Scientist: The target is an acetyltransferase, with the sequence: MNIWTKLAMFSFFETDRLYLRPFFFSDSQDFREIASNPENLQFIFPTQASLEESQYALANYFMKSPLGVWAICNQKNQQMIGSIKFEKLDEIKKEAELGYFLRKDAWSQGFMTEVVRKICQLSFEEFGLKQLSIITHLENEASQRVALKSGFSLFRQFKGSDRYTRKMRDYLEFRYVKGEFNE

The starting minibinder is: MTVMEFETRYLSDEDMDILNELAENDDEDEEELDAIWERAKEKVEEAGDEDATRESVKNAFLLASYYASLFR

Modelled complex:
Amino acid sequence: MNIWTKLAMFSFFETDRLYLRPFFFSDSQDFREIASNPENLQFIFPTQASLEESQYALANYFMKSPLGVWAICNQKNQQMIGSIKFEKLDEIKKEAELGYFLRKDAWSQGFMTEVVRKICQLSFEEFGLKQLSIITHLENEASQRVALKSGFSLFRQFKGSDRYTRKMRDYLEFRYVKGEFNE
Amino acid sequence: MTVMEFETRYLSDEDMDILNELAENDDEDEEELDAIWERAKEKVEEAGDEDATRESVKNAFLLASYYASLFR
């Protein structure tokens, strides 16, 4: 069974406190609240994205190619609180990068570590991947802690352009190799 | 003109996929962006749309890059 079929089979799964599923168009309001965080730089939007612009972005950047893209939802209140996805999925090398975000008021509750650990388990046991990576800004200590608590090890530091400011930034790459996975 | 309006009117699905791939790879490939503009330019000229320019393609790339940045 190829990785795309496996991703479809696991398009919905649960953790202790959360469930993961494809994005729904009705996620647009929750998505707007997360993506309009005032800590983001406004490089082409001097004001908060409208609901219509958020609906467009959700459809075209999160829903158009849904395999390997999950909305993260709280079981307690069914709120969509963030996302995790595979980036740079390489079917030949059996490698992928994980990317993720959470709404700020969901931080510091162990939610993303819970999700990342489950995705690592699925990646090694079901998706046939041999290595995962996480790339994050040097200043993003929360993401670094998630990587370390989830079993990733620091692999390197490098300079690259920021995705939206385009200024040079320092990044950390964390890696988790299947041979190190024992749970 | 918003990026949404430009993309809806003038970019093919294939060019949208190219922009998203460039954004995920952190690759502001000017040759690829120029090619996207040349493909869109015919429709822009037929519409007589003075607001759509090569900068519109750059702004489309930046929008894709913004949403990709949420994951870092």
């Amino acid at each position: 069974m190829n990785i795309w079929t496996k991703l479809a089979m696991f398009s919905f799964f649960e953790t202790d406190r959360l469930y993961l599923r494809p994005f729904f168009f009705s996620d647009s309001q929750d998505f707007r609240e997360i993506a309009s965080n005032p800590e983001n730089l406004q490089f082409i939007f001097p004001t908060q994205a409208s609901l219509e612009e958020s609906q467009y972005a959700l459809a075209n950047y999160f829903m158009k190619s849904p395999l390997g893209v999950w909305a993260i939802c709280n079981q307690k209140n069914q709120q969509m609180i963030g996302s995790i996805k595979f980036e740079k999925l390489d079917e030949i090398k059996k490698e992928a990068e994980l990317g993720y975000f959470l709404r700020k008021d969901a931080w510091s509750q162990g939610f993303m570590t819970e999700v990342v650990r489950k995705i690592c388990q699925l990646s090694f046991e079901e998706f046939g991947l041999k290595q995962l990576s996480i790339i994050t800004h040097l200043e993003n200590e929360a993401s670094q802690r998630v990587a370390l608590k989830s079993g990733f090890s620091l692999f390197r530091q490098f300079k690259g352009s920021d995705r939206y400011t385009r200024k040079m930034r320092d990044y950390l790459e964390f890696r988790y190799v299947k041979g190190e996975f024992n749970e | 003109m918003t990026v949404m309006e430009f993309e809806t009117r003038y970019l093919s699905d294939e060019d949208m996929d190219i922009l998203n791939e460039l954004a995920e790879n952190d690759d502001e490939d000017e040759e690829e962006l120029d090619a996207i503009w040349e493909r869109a330019k015919e429709k822009v000229e037929e519409a007589g749309d003075e607001d759509a320019t090569r900068e519109s393609v750059k702004n489309a790339f930046l929008l894709a890059s913004y949403y990709a940045s949420l994951f870092r």

Colleague: Every structure and binding outcome here comes from computation, not measurement.

Scientist: What happens when the binder takes D17N, D26F and L63Y?

Colleague: It's a predicted loss. The binder's D17 and D26 form salt bridges with target K64 and R163, and neither neutral replacement can. Y63 keeps the leucine's contacts and adds a hydrogen bond to the backbone of target E53, apparently too little to compensate. The starting design remains the baseline.

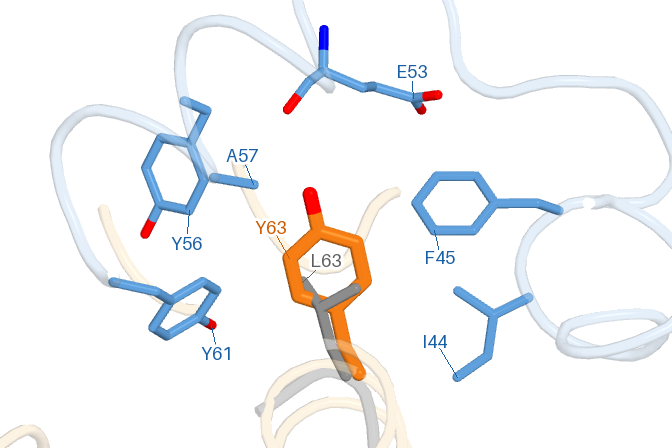
L63Y near target F45, E53 and Y61, with the old side chain gray, the new one orange and target residues blue. In every panel, a dashed line is a polar contact in that particular model; the text follows the consensus of the predictions, so the two can differ.

Scientist: What about M4N, Y67F and A68Q?

Colleague: A large predicted loss, with no reliable placement of the binder. In the baseline, M4 lies against target E52 and Y56. On the binder's fourth helix, Y67 nestles among target F31, A57, Y61 and F62, while A68 meets target R163. Any of the mutations could be responsible.

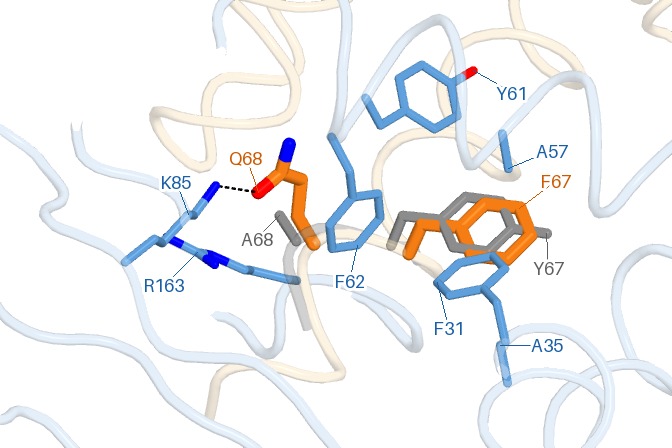
Y67F and A68Q with target F31, Y61, F62 and R163.

Scientist: And E24K with D26N?

Colleague: The prediction is essentially unchanged, so the baseline stays. Reversing the charge at binder position 24 removes its salt bridge to target K85. In the nearby loop, N26 trades a salt bridge with target R163 for backbone hydrogen bonds involving target S161 and R163. The effects may cancel.

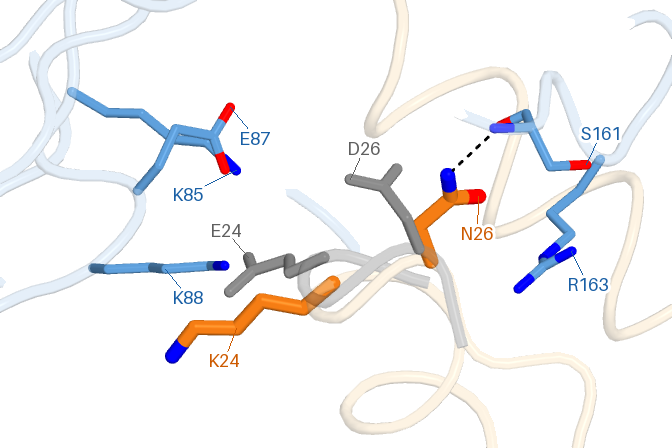
D26N and E24K with target K85, S161 and R163.

Scientist: How does L70H fare?

Colleague: It gives a predicted loss. The binder's leucine rests against target F101, whereas histidine reaches further across the target's strands and hydrogen-bonds to S83. But the binder shifts, losing contacts with target Y56, Y61 and K85 elsewhere. Extra local contacts seem not to repay that disruption.

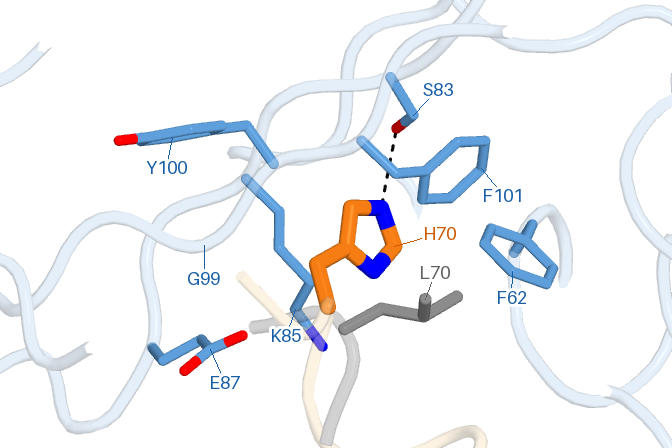
L70H with target S83, K85 and F101, the old binder laid onto the new pose.

Scientist: Suppose we combine T2I, L70F and F71L.

Colleague: The predicted loss is large, and no dependable pose emerges. Binder T2 only grazes the target, but F71 sits against target F62 and the strand residues S83, K85 and G99 to F101. Removing that ring while enlarging its neighbor may spoil the fit, though the mutations aren't separated.

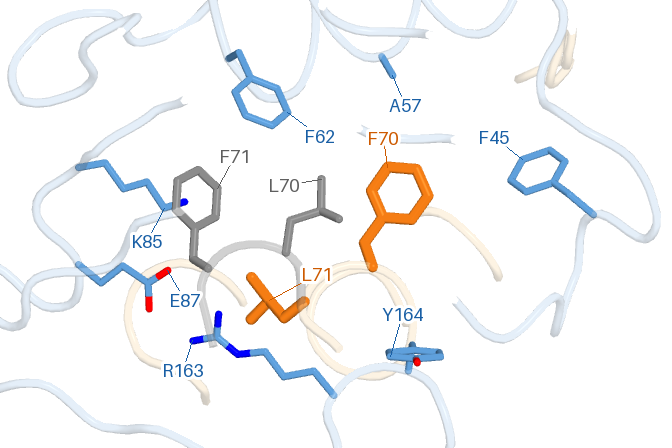
F71L and L70F near target F62 and K85, the variant laid onto the earlier design's pose.

Scientist: What does F61E do alone?

Colleague: It causes a large predicted loss, leaving the binding pose uncertain. The binder's F61, on the fourth helix, leans on target R166. Glutamate might seem a natural partner for arginine, so that contact doesn't explain the result. Perhaps the ring also supports the binder's own fold.

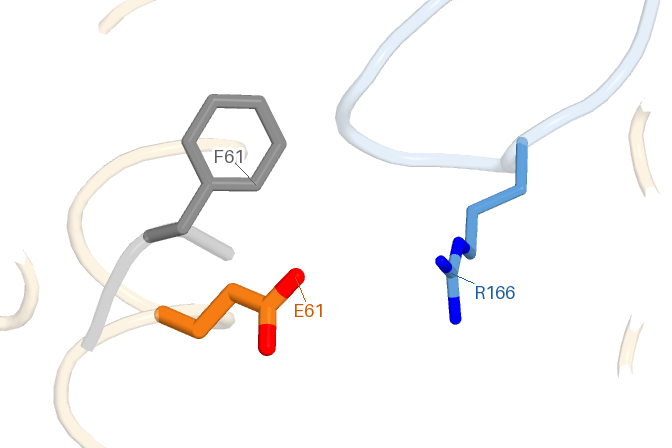
F61E beside target R166.

Scientist: How about L62I and Y66L?

Colleague: That variant is a predicted loss. Binder position 62 exchanges target I44 and R166 for Y164. Leucine at 66 finds hydrophobic neighbors in the target's loop from F43 to P46, but cannot replace the tyrosine's hydrogen bond to the backbone of target A35, which may be the cost.

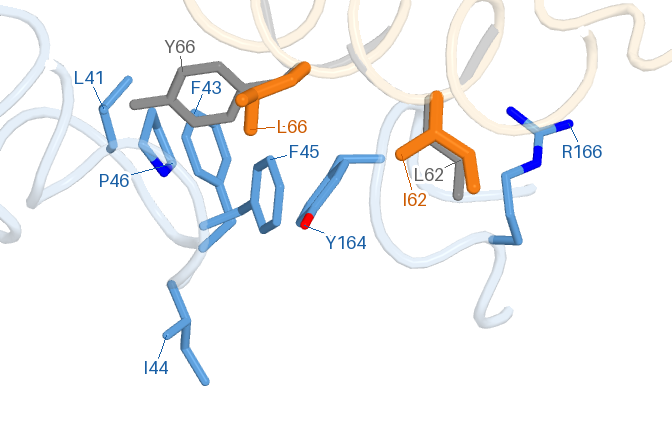
Y66L and L62I with target F43, I44, Y164 and R166.

Scientist: Next, N20Q, F61Y and A68L?

Colleague: No real predicted change, and the baseline stands. Binder Q20 touches target Y61 as the asparagine does, and L68 retains the backbone hydrogen bond to target R163. The binder's new tyrosine has no persistent target contact, suggesting that touching R166 from this position isn't essential.

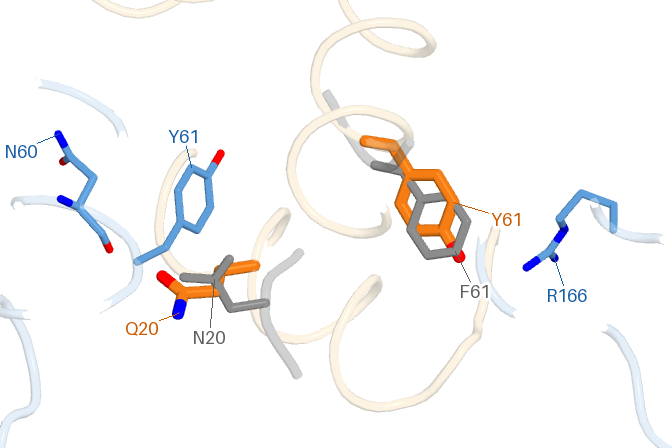
N20Q and F61Y with target N60, Y61 and R166.

Scientist: What comes of E7L, E24W and L63I?

Colleague: A large predicted loss. E7, on the binder's first helix, hydrogen-bonds to target Y56 and Y61, which leucine cannot do. Binder W24 lies against target Y61 but gives up the glutamate's bonds to K85 and R163, while I63 keeps only target F45. Trading polar partners for hydrophobic contact probably hurts here.

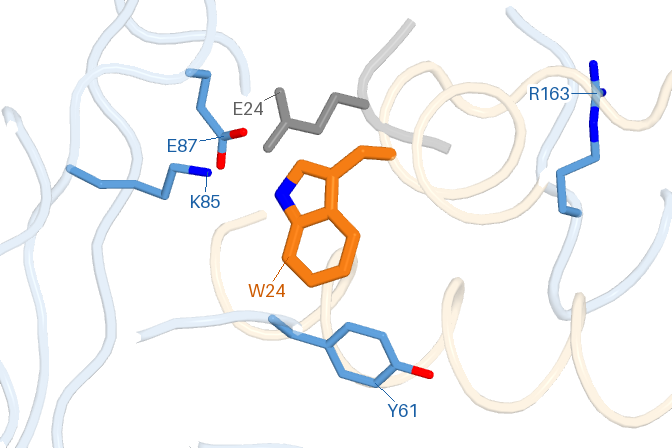
E24W with target Y61, K85 and R163.

Scientist: And L62R by itself?

Colleague: It comes out about level in the predictions and isn't kept. The binder's leucine contacts target I44 and R166, while arginine merely brushes I44 and Y164. That leucine's packing therefore seems to contribute little.

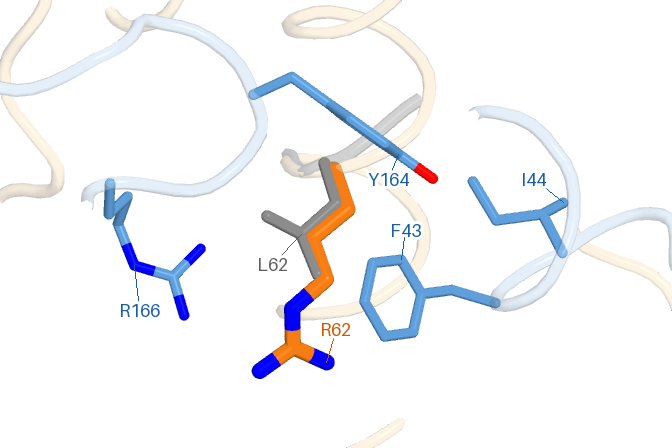
L62R with target I44, Y164 and R166.

Scientist: What if the binder has E7R?

Colleague: The result is a predicted loss. Arginine gains a salt bridge with target E53 but drops the glutamate's hydrogen bonds to the target tyrosines. Although binder N20 picks those up, salt bridges from binder D17, E24 and D26 disappear. The new charge pair appears to cost more than it brings.

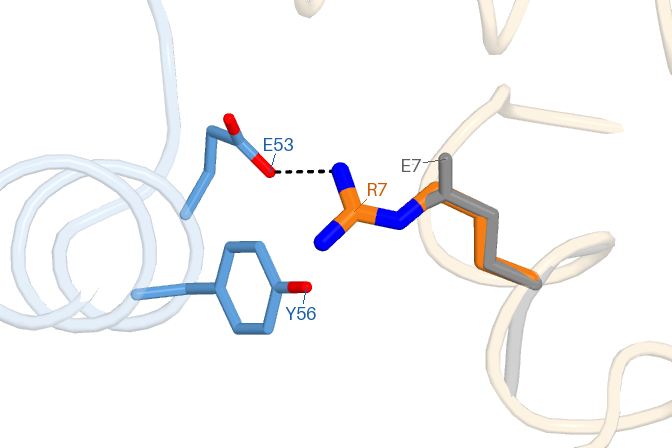
E7R with target E53 and Y56, the old binder laid onto the new pose.

Scientist: What about D26N alone?

Colleague: A predicted gain, making this the baseline. Binder N26 gives up the salt bridge to target R163 but stays against it and hydrogen-bonds to target S161 and R166. An amide can donate as well as accept hydrogen bonds, which probably suits this site. It also suggests that E24K masked a benefit earlier.

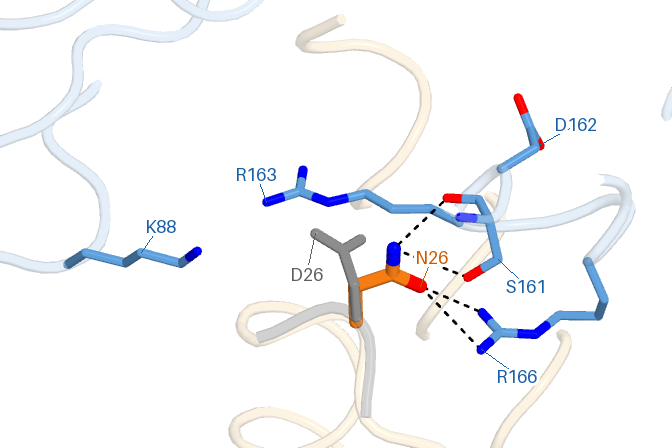
D26N with target S161, R163 and R166.

Scientist: From there, N20Q and A64R?

Colleague: Together they bring a predicted gain and are carried forward. Both binder positions touch target Y61 before and after, while binder Y66 loses contact with target N40. Longer side chains may cover the Y61 ring better, but the contacts give no clear explanation, and neither mutation can be credited alone.

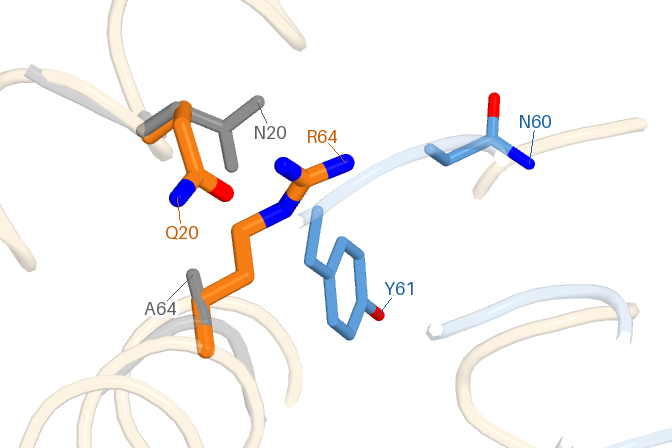
N20Q and A64R with target N60 and Y61.

Scientist: How do E7A and Y66E behave?

Colleague: They produce a large predicted loss. Binder A7 cannot hydrogen-bond to target Y56 and hardly reaches it. Binder E66 loses the tyrosine's bond to target A35 and puts a charge at the edge of the hydrophobic I44, F45 and P46. The binder shifts, plausibly because both anchors weaken.

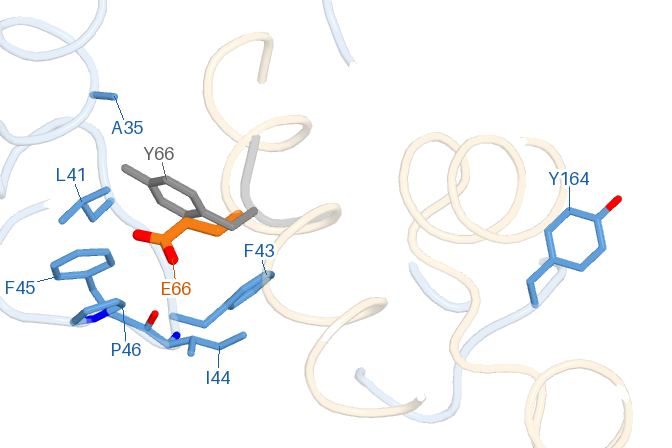
Y66E with target A35, I44, F45 and P46.

Scientist: Now A68G, F71M and R72N?

Colleague: The predictions show a large loss. Binder G68 has only a glancing contact with target R163, and M71 keeps just target Y100 and F101 from the phenylalanine's broad site. At the binder's tip, N72 finds backbone hydrogen bonds but forfeits salt bridges to target E87 and E97. Each could contribute.

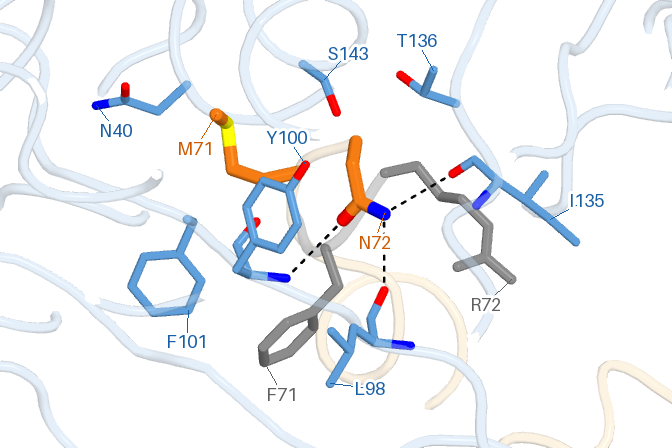
R72N and F71M with target L98, Y100, F101 and I135.

Scientist: What happens with E28D, L63K and A68L?

Colleague: This is a predicted gain, and all three enter the baseline. Binder D28 preserves the salt bridge to target R166 and now lies against it. K63 keeps target Y61 but leaves P46, while L68 adds contact with target F62. Binder S65 also gains a hydrogen bond to the backbone of target R163. A snugger fit may outweigh the salt bridges lost to target K85 and E87, though no mutation is isolated.

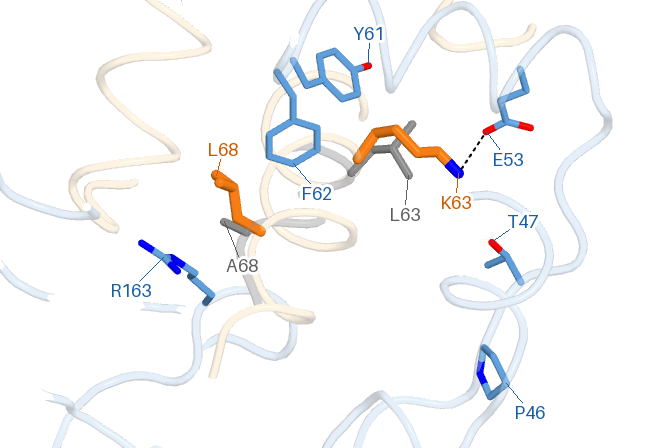
L63K and A68L with target P46, Y61, F62 and R163.

Scientist: And Q20K, N26L and L62F?

Colleague: A large predicted loss, without a trustworthy pose. In the baseline, binder Q20 hydrogen-bonds to the backbone of target Y61, N26 bonds to target S161 and R166, and L62 touches target Y164 and R166. Leucine cannot reproduce the N26 side-chain bonds, a plausible cause, but the other mutations may matter too.

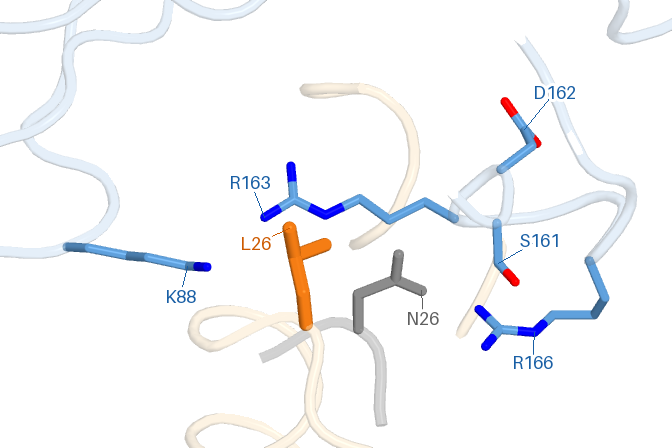
N26L with target S161, R163 and R166, the variant laid onto the earlier design's pose.

Scientist: What about F61Q with S69E?

Colleague: It amounts to a predicted loss. Binder position 61 has little target contact either way. Unlike the small serine, binder E69 bonds to target H137 and R163, but it also approaches the negative D162, and neighboring L68 loses its packing against R163. Repulsion, crowding or the missing ring could be responsible.

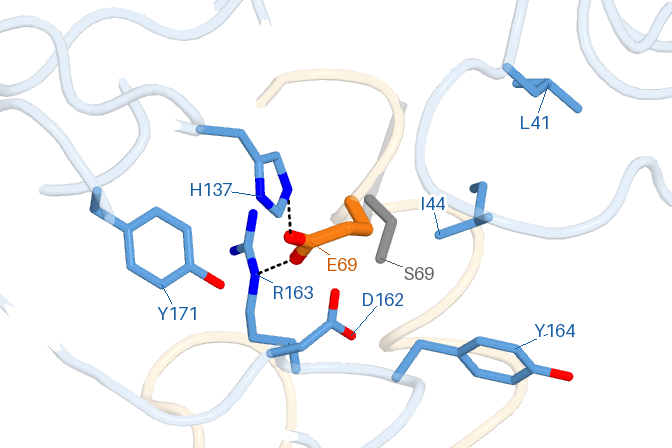
S69E with target H137, D162 and R163.

Scientist: Which design is best overall?

Colleague: The one carrying N20Q, D26N, E28D, L63K, A64R and A68L. It is a large predicted gain over the start, with a confidently modelled interface. Its sequence is: MTVMEFETRYLSDEDMDILQELAENNDDDEEELDAIWERAKEKVEEAGDEDATRESVKNAFLKRSYYLSLFR

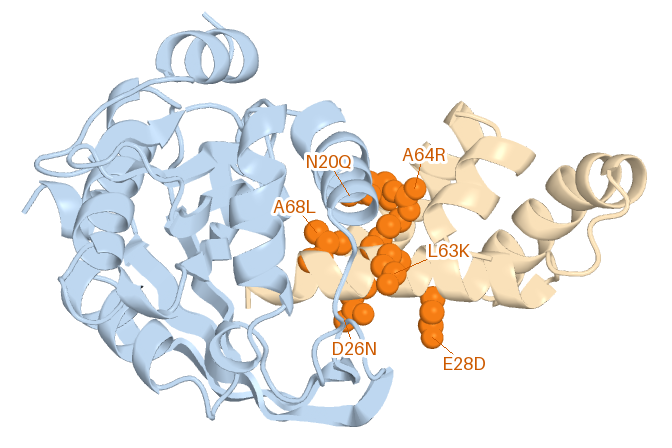
The final complex, with the target pale blue, the binder pale orange and side chains that differ from the start as orange spheres.

Scientist: So what does this target want from a binder?

Colleague: The predictions favor an aromatic and hydrophobic core on the binder's fourth helix. Y66 hydrogen-bonds to the backbone of target A35, Y67 sits among target F31, Y61 and F62, L68 and L70 fill in alongside, and F71 covers the strands around target Y100. Binder R72 adds a positive partner for target E97.

Around that core, they favor well-matched polar groups: binder E7 for target Y56, D17 for target K64, a neutral amide at 26 for target S161 and R166, and an acid at 28 for R166. Long side chains at binder positions 20, 63 and 64 fit around target Y61. Much of this rests on combined mutations, so individual roles are inferred.

The predictions argue against glutamate at binder position 61, histidine at 70 and arginine at 7, and more tentatively against removing the rings at 66 and 71 or making 26 hydrophobic. A new contact is not expected to help when it displaces better ones elsewhere.